# Antibody variants against a dienelactone hydrolase domain-containing protein

The target was a dienelactone hydrolase domain-containing protein from Verrucomicrobiota.

Target sequence: MDLTRIYLTGNSMGGYGSWLWGGNSPEHFAAIAPIVGGIGAGGPKAVTKDLDKWAKNLAKVPVYAFAGAKDKVVPAERSERMVSAIRKAGGKLARIKIYPNEGHGAKRLVISSAEYYEWMFSQKRK

Starting antibody Fv, numbered sequentially along each chain: VH: QITLKESGPTLVKPTQTLTLTCTFSGFSLTESGIGASWIRQPPGKALEWLASILYYGAKYNNPSLKSRLTVTKDTSKNQVVLTMTNMDPVDTATYYCARIRYTTLDNLWLDVWGQGTLVTVSS VL: DIQMTQSPSSLSTSVGDRVTITCRASQGISNFLAWYQQKPGKAPKLLIYAANTLHSGVASRFSGSGSGTDFTFTISSLQPEDVATYFCQQSLGGLLTFGQGTKLEIK

Predicted structure:
């Protein structure tokens, strides 16, 4: 196993898991790609009280979040808020893509896109 | 039909604070991918971006002016407000508001503009 | 801050000619570039975003290309109504910068 090429990604609850695990322990991953993921426990719209702590940790690793603009389960705002916080904490490479016509099912477009795989596999942990 | 309209004083004295309101219709500042921006243009000169606000409240200010600028929004009134302190004759310009569209936080464009309002700062 | 340099500052050419305007960024900005047309006394109008995507309702004679630092705007066959000033705009990091503009006239 090449420990410099471990990637964290997931959809919906896996997207929340990606934010949570990366927000607490970013040092294991070359890149983190949450898909339609919430940023808090207690429901898909919940917001963690540890947002700033997660942002500082996530600033140390490449992040690319994916959201649907019409997502009524996990509003795109959650990923936008998290990426903005990461950037304010110094993670200037943190990115987000918002699919204007997609809801909670946006993973369909993400996992079929060359961009997602090309970005992720171009990352290497130092 | 999407419109934006700038309103506020057209004449301001040096050192005063300018407050401009952008009132928009045909869209709301309530969904992802939408925001509002303020841009100015001195007579015969280039466009200069001032400040932006996204639908969820994230704000961006031109770094060269950031201590002078405040942008806020009132989603229930379909308004965005720019406040600019310590006005000077060099700030004389046409002030525009415009709708931001974005699909990333790095790729933003201004797809609908207001007519603009000329603000003169008299000596 | 990212500086955007447009060339030329002004251009005079004939109806039917191909027009090319360039913008150079002081650092890499990927494809995060838009082009605007501004007629005298009017607000700017969006033509192109994401370097090469034509905005809805914009004539197909307008096009854009480029990535990184070097960007090109082209009018394939100049029409009389294209007399205007053209601006590029970058947006990296949510901070917008405009080029100084290119004034286009017809001989």
């Amino acid at each position: 196993m090449d420990l410099t090429r471990i990637y964290l990604t997931g959809n919906s609850m896996g997207g929340y898991g990606s934010w949570l695990w990366g927000g607490n322990s970013p040092e294991h991953f070359a890149a983190i790609a949450p898909i339609v993921g919430g940023i808090g426990a207690g429901g898909p719209k919940a917001v963690t009280k540890d947002l700033d702590k997660w942002a500082k940790n996530l600033a140390k690793v490449p992040v690319y979040a994916f959201a649907g603009a019409k997502d009524k389960v996990v509003p795109a705002e959650r990923s936008e808020r998290m990426v903005s916080a990461i950037r304010k904490a110094g993670g200037k490479l943190a990115r987000i893509k918002i699919y204007p016509n997609e809801g909670h099912g946006a993973k369909r477009l993400v996992i079929s896109s060359a961009e997602y795989y090309e970005w992720m596999f171009s990352q290497k942990r130092k | 039909q999407i419109t934006l309209k700038e309103s506020g004083p057209t004449l301001v004295k040096p050192t005063q604070t300018l407050t401009l309101t952008c009132t928009f219709s045909g869209f709301s500042l309530t969904e992802s991918g939408i925001g509002a921006s303020w841009i100015r243009q001195p007579p015969g000169k280039a466009l200069e971006w001032l400040a932006s606000i996204l639908y969820y409240g994230a704000k961006y200010n031109n770094p060269s002016l950031k201590s002078r600028l405040t942008v806020t929004k009132d989603t229930s009134k379909n308004q965005v407000v720019l406040t600019m302190t310590n006005m000077d004759p060099v700030d004389t310009a046409t002030y525009y508001c415009a709708r931001i569209r974005y699909t990333t936080l790095d790729n933003l464009w201004l797809d609908v503009w207001g007519q603009g309002t000329l603000v003169t700062v008299s000596s | 801050d990212i500086q955007m340099t447009q060339s030329p500052s002004s251009l005079s050419t004939s109806v039917g000619d191909r027009v090319t305007i360039t913008c150079r960024a002081s650092q890499g900005i990927s494809n995060f570039l838009a082009w605007y047309q501004q007629k005298p006394g009017k607000a700017p109008k969006l033509l192109i975003y994401a370097a090469n995507t034509l905005h809805s309702g914009v004539a197909s004679r307008f096009s854009g290309s480029g990535s990184g630092t070097d960007f090109t705007f082209t009018i394939s066959s100049l029409q009389p109504e294209d007399v205007a000033t053209y601006f590029c705009q970058q947006s990296l990091g949510g901070l917008l910068t405009f080029g100084q503009g290119t004034k286009l006239e017809i001989k």

All structures and effects described here came from comparing computed models of the complex, and none was measured.

## 1. Heavy T104S

The CDR-H3 mutation heavy T104S was predicted to bind more tightly, and this variant became the template, the design on which further mutations were made. Threonine and serine both only grazed target I96, while heavy S32 lost its hydrogen bond to target E80. These contacts did not explain why removing a methyl group helped.

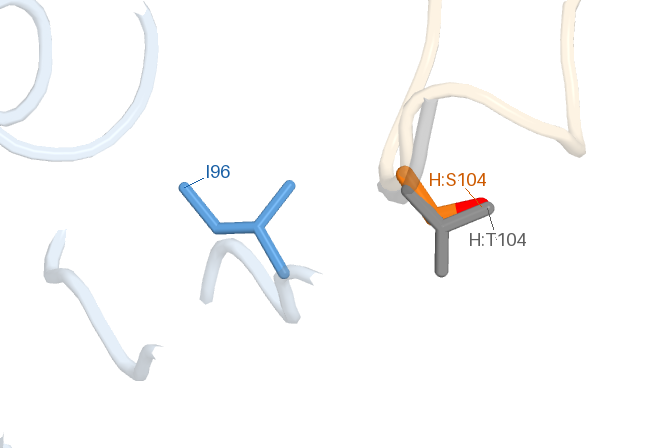
Heavy T104S beside target I96, with the old side chain in gray, the new one in orange and target residues in blue. These views use one predicted model apiece and draw its polar contacts as dashes; a bond that most other predictions lack is treated as absent in the text.

## 2. Heavy S104R

With heavy S104R, predicted binding was far weaker. Serine had lain lightly against target I96, whereas the arginine variant could not be placed reliably. A long, positively charged side chain may have been hard to accommodate here. The template kept serine.

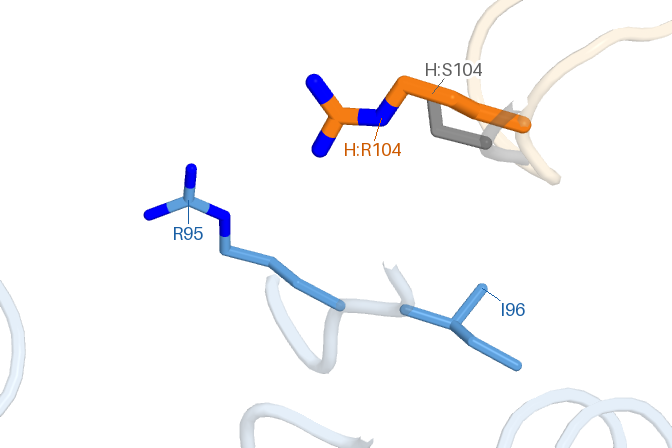
Heavy S104R with target R95 and I96.

## 3. Heavy Y55F

Heavy Y55F, in CDR-H2, was disfavored by the calculation and dropped. Tyrosine had packed against target E77 and E80, hydrogen bonding to the E77 backbone and to E80. Phenylalanine, which lacks the hydroxyl, kept only the E77 packing. Neighboring heavy Y56 also lost its packing on target E80 and its hydrogen bond to target S84, suggesting that the hydroxyl helped seat the loop.

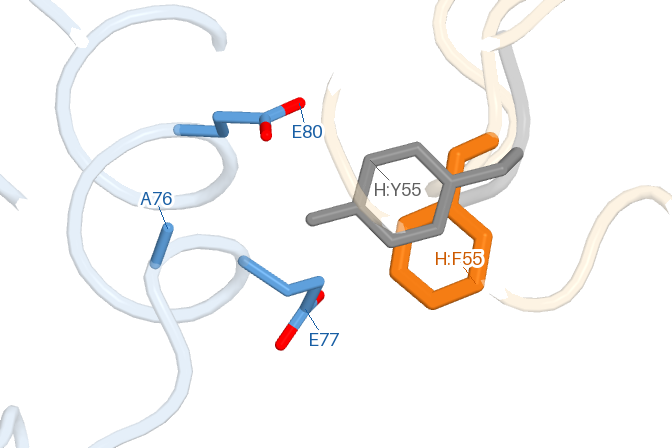
Heavy Y55F with target A76, E77 and E80.

## 4. Heavy Y56F

The same exchange one position along, heavy Y56F, was expected to help and entered the template. Tyrosine had rested on target E77, E80 and R81 and formed a hydrogen bond with target S84. Phenylalanine packed against all of these helical residues, and heavy S32 regained its bond to target E80. This position apparently needed the ring more than the hydroxyl, whose bond may not have repaid the cost of shedding water.

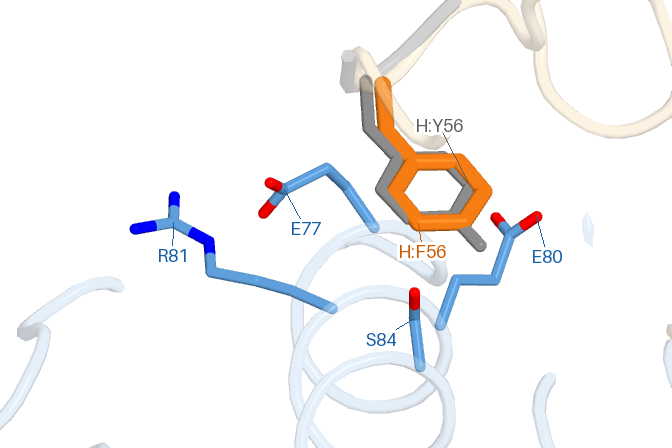
Heavy Y56F against target E77, E80, R81 and S84.

## 5. Heavy D106T

The heavy D106T variant, altered in CDR-H3, was predicted to bind much worse and was set aside. Aspartate had formed a salt bridge with target R87, which neutral threonine cannot do. No dependable pose emerged, so the lost charge pairing was a likely cause rather than a demonstrated one.

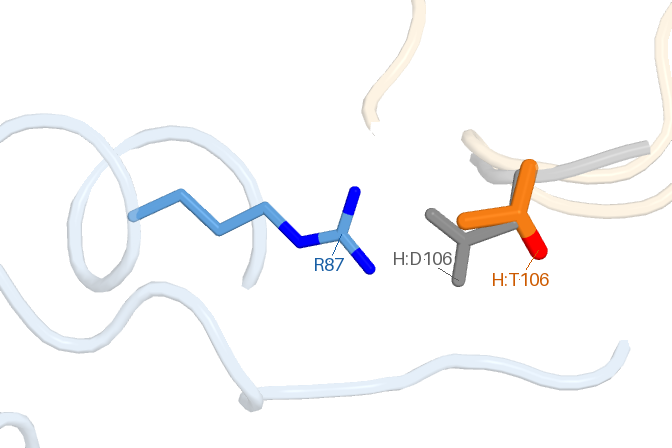
Heavy D106T, laid onto the template's pose, beside target R87.

## 6. Heavy D106E

Heavy D106E was strongly disfavored by the calculation, and aspartate stayed. Glutamate preserved the charge that had paired with target R87, yet the antibody's placement became uncertain. Together with the threonine result, this suggested that both the charge and the short reach of aspartate mattered.

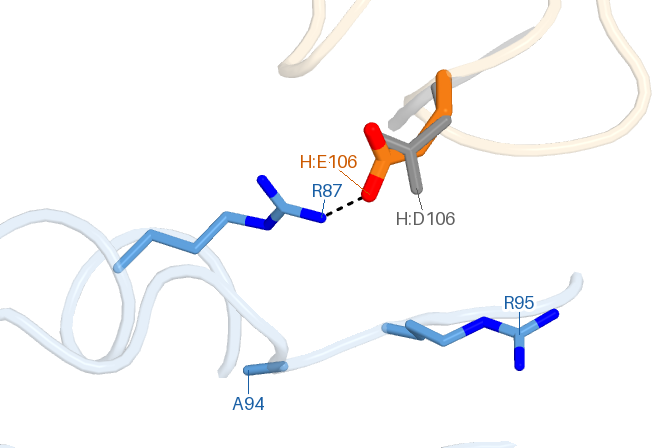
Heavy D106E with target R87, A94 and R95.

## 7. Heavy F56I

Predicted binding was much weaker after heavy F56I, so the template was unchanged. Isoleucine still touched target E77 and E80 but gave up the ring's packing on R81 and S84. Heavy Y55 also lost its hydrogen bonds and its packing on target E80, and a new contact between heavy L105 and target R87 did not compensate. A flat ring probably covered this helix better than a branched chain could.

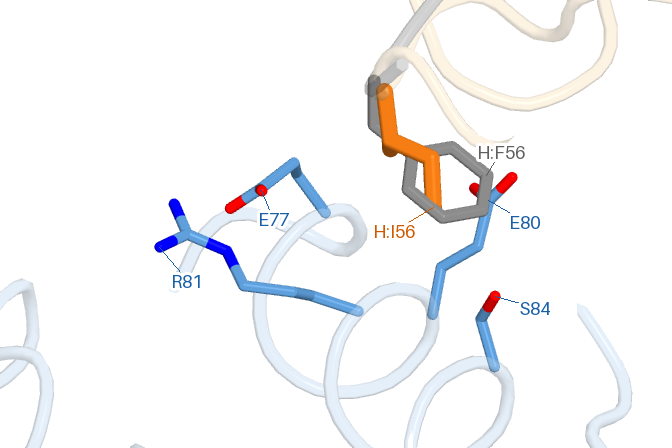
Heavy F56I against target E77, E80, R81 and S84.

## 8. Heavy A58Q

Heavy A58Q, in CDR-H2, was expected to hurt considerably and was not kept. Alanine had scarcely reached target S84, while glutamine hydrogen bonded to it. However, heavy S32 lost its contacts with target A69 and E80, and heavy Y55 lost its bond to the target E77 backbone. The new bond may have drawn the antibody out of a better overall fit.

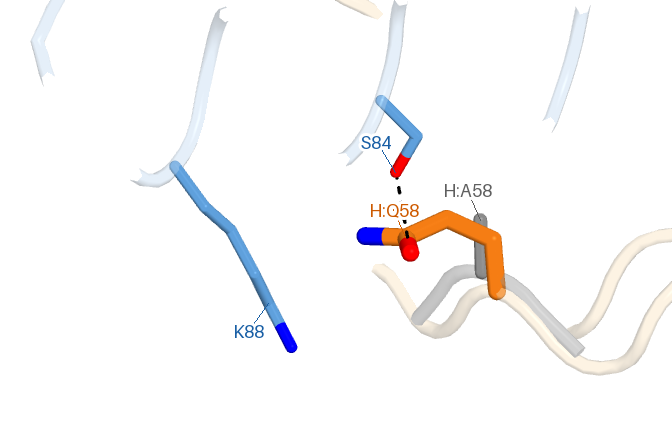
Heavy A58Q with target S84 and K88.

## 9. Heavy I34T and light G93L

A variant combining heavy I34T in CDR-H1 with light G93L in CDR-L3 was predicted to bind better and became the template. The light-chain leucine packed against target R87, which glycine had only brushed. Heavy position 34 made no lasting target contact before or after, and heavy S32 lost its packing on target A69 and its bond to target E80. The added packing was a plausible cause, but neither mutation was tested alone.

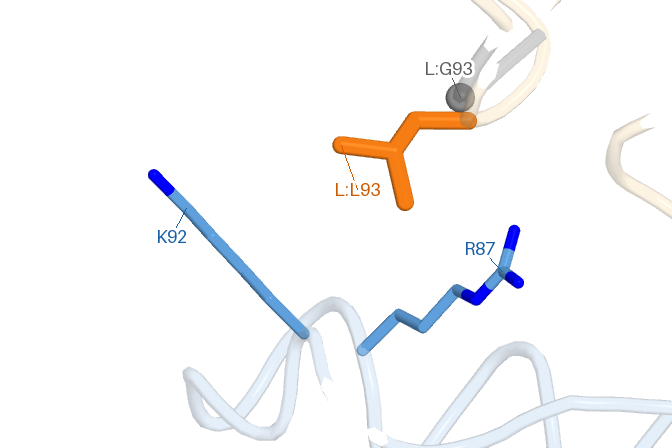
Light G93L with target R87 and K92.

## 10. Heavy A58M

Heavy A58M left predicted binding about the same, and the template retained alanine. Methionine replaced a marginal contact with target S84 by packing on both S84 and K88. Extra contact thus brought no clear benefit, although tolerance of methionine suggested that size alone had not been glutamine's problem.

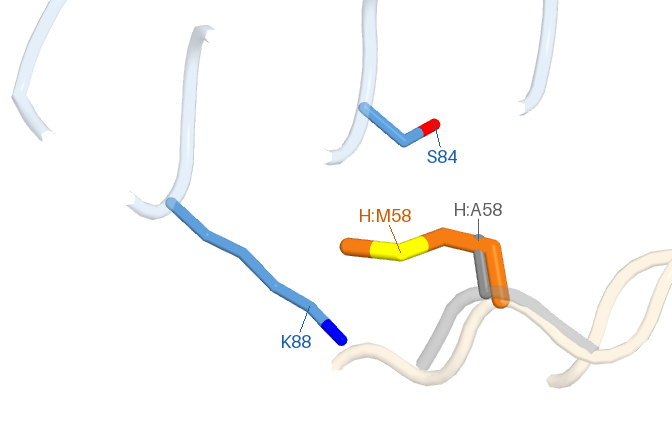
Heavy A58M with target S84 and K88.

## 11. Heavy S104G

The heavy S104G variant was predicted to bind more weakly and was discarded. Glycine, like serine, hardly touched target I96, so the contacts offered no explanation. Its greater backbone freedom may have made CDR-H3 less inclined to hold its bound shape.

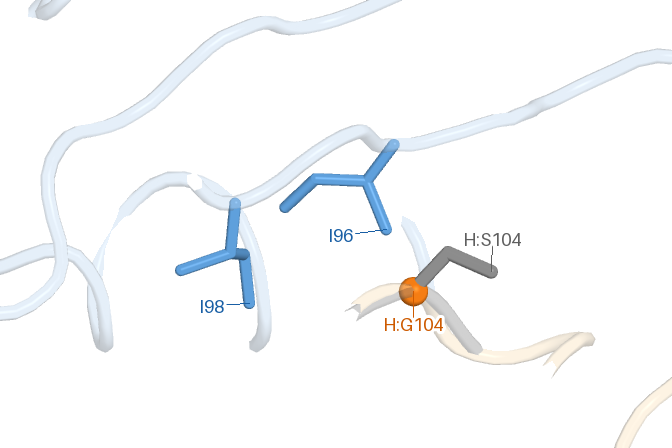
Heavy S104G with target I96 and I98.

## 12. Heavy S32D and heavy F56Y

Together, heavy S32D and heavy F56Y were predicted to bind far worse, and neither was carried forward. In the template, serine had skimmed target A69 and phenylalanine had covered target E77, E80, R81 and S84. The variant gave no trustworthy pose. Repulsion between the new aspartate and target E80 was conceivable, but this step could not separate the mutations.

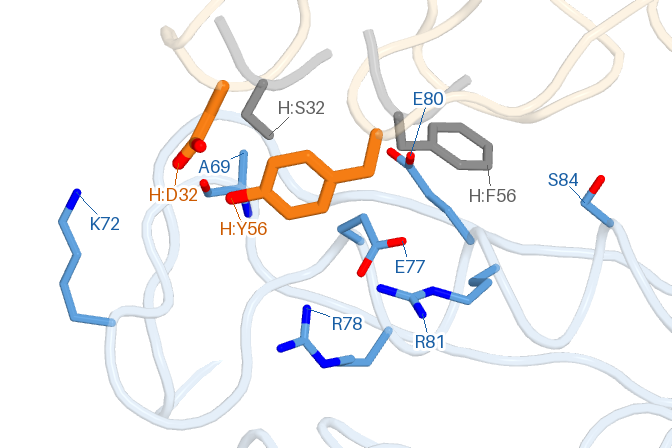
Heavy S32D and F56Y among target A69, K72, E77, R78, E80, R81 and S84.

## 13. Heavy D106T

Tried on the updated template, heavy D106T was again expected to hurt greatly and was rejected. The aspartate that had paired with target R87 was gone, and the complex could not be modelled with confidence. Packing by light L93 on that arginine apparently could not stand in for the salt bridge.

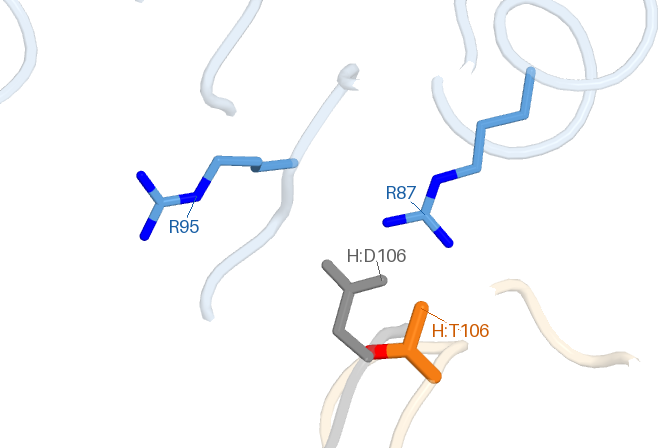
Heavy D106T with target R87 and R95.

## 14. Heavy T103E

The calculation was essentially indifferent to heavy T103E in CDR-H3, so threonine remained. Both residues packed on target P100 and made a backbone-to-backbone hydrogen bond with target I98. Such a bond uses no side-chain atoms, which probably explained the tolerance.

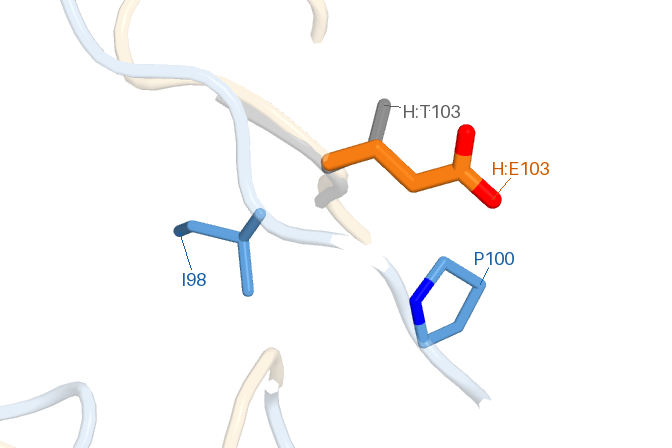
Heavy T103E with target I98 and P100.

## 15. Heavy F56Y

On its own, heavy F56Y made predicted binding weaker, and the template kept phenylalanine. Tyrosine still lay against target E77, E80 and R81 but traded packing on S84 for a hydrogen bond. This agreed with step 4, and the larger loss in step 12 implied that heavy S32D had added harm there.

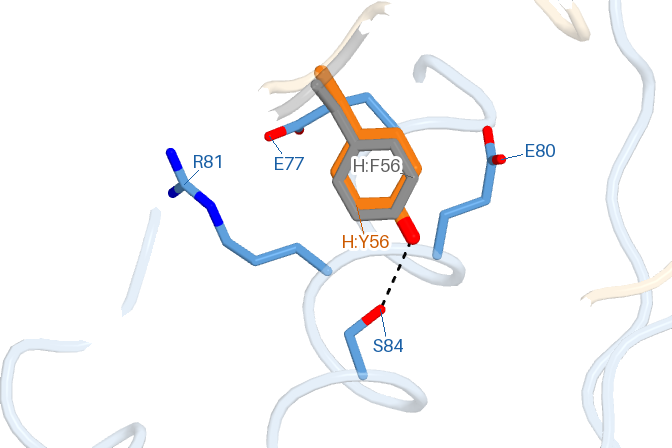
Heavy F56Y against target E77, E80, R81 and S84.

## 16. Heavy T103L

Heavy T103L was expected neither to help nor to hurt, and was not adopted. Leucine preserved the backbone bond to target I98 and the packing on target P100. Polar, acidic and hydrophobic residues had fared alike here, pointing to the main chain as the important part.

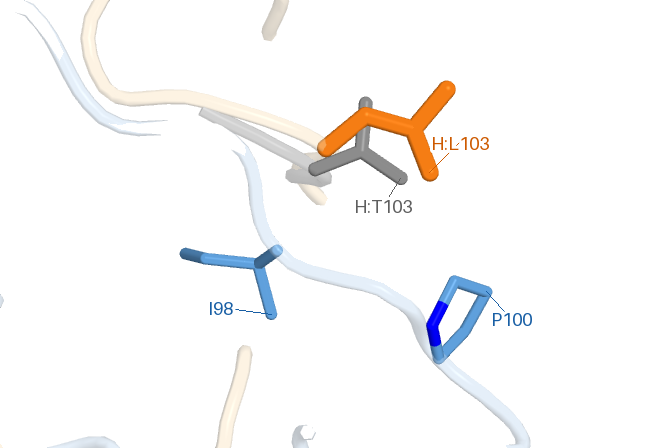
Heavy T103L with target I98 and P100.

## 17. Heavy S32V

Predicted binding was little changed by heavy S32V in CDR-H1, and serine stayed. Valine packed against target A69, which serine had only just reached, but this small hydrophobic contact seemed to add little.

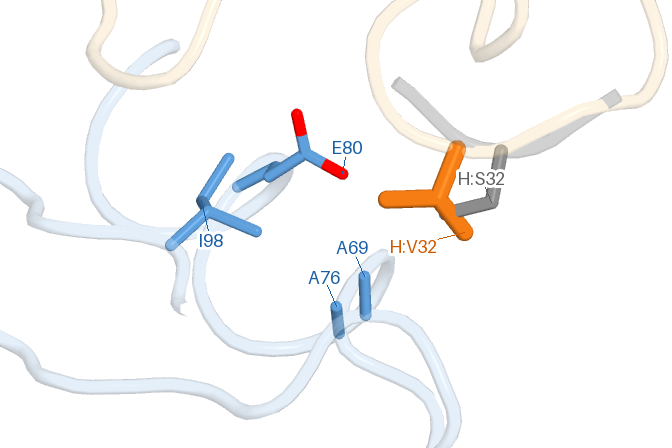
Heavy S32V with target A69, A76, E80 and I98.

## The resulting design

The best design was the template from step 9, carrying heavy I34T, Y56F and T104S with light G93L. It was predicted to bind far more tightly than the starting antibody, and its interface was modelled with confidence.

Final sequence: VH: QITLKESGPTLVKPTQTLTLTCTFSGFSLTESGTGASWIRQPPGKALEWLASILYFGAKYNNPSLKSRLTVTKDTSKNQVVLTMTNMDPVDTATYYCARIRYTSLDNLWLDVWGQGTLVTVSS VL: DIQMTQSPSSLSTSVGDRVTITCRASQGISNFLAWYQQKPGKAPKLLIYAANTLHSGVASRFSGSGSGTDFTFTISSLQPEDVATYFCQQSLLGLLTFGQGTKLEIK

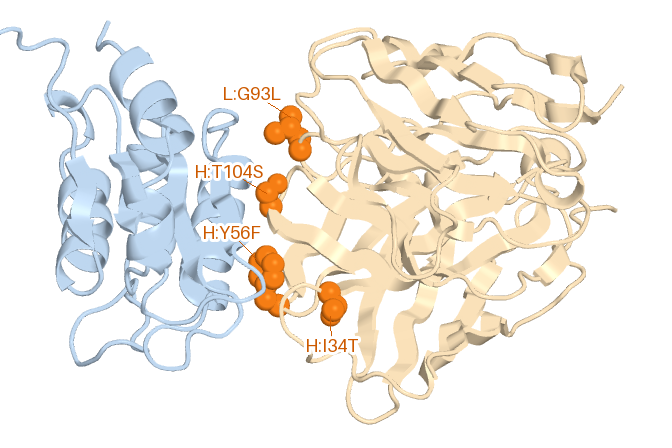
The whole final complex, with the target in pale blue, the antibody in pale orange and side chains that differ from the start as orange spheres.

## What the predictions favored

Along the target helix bearing E77 to S84, the predictions favored neighboring aromatic residues with different jobs: tyrosine at heavy 55 to hydrogen bond with target E80, and phenylalanine at heavy 56 for broad packing. At target R87 they favored a salt bridge from aspartate at heavy 106. Leucine at light 93 packed on the same arginine, though it was favored only as a pair with heavy T34.

CDR-H3 also engaged the target strand. Heavy Y102 bonded to target E80 and packed on I98, while heavy L105 rested on target V83 and I96; neither was varied. Heavy 103 supplied a backbone bond to target I98 and accepted each side chain tried, whereas heavy 104 did best with serine.

The predictions argued against removing the hydroxyl at heavy 55, adding one or losing the ring at heavy 56, and lengthening or neutralizing heavy D106. They also disfavored arginine or glycine at heavy 104, glutamine at heavy 58 and probably aspartate at heavy 32. Extra hydrophobic contact at heavy 32 or 58 brought no clear predicted gain, so the priority was to preserve the fit around target E80 and R87.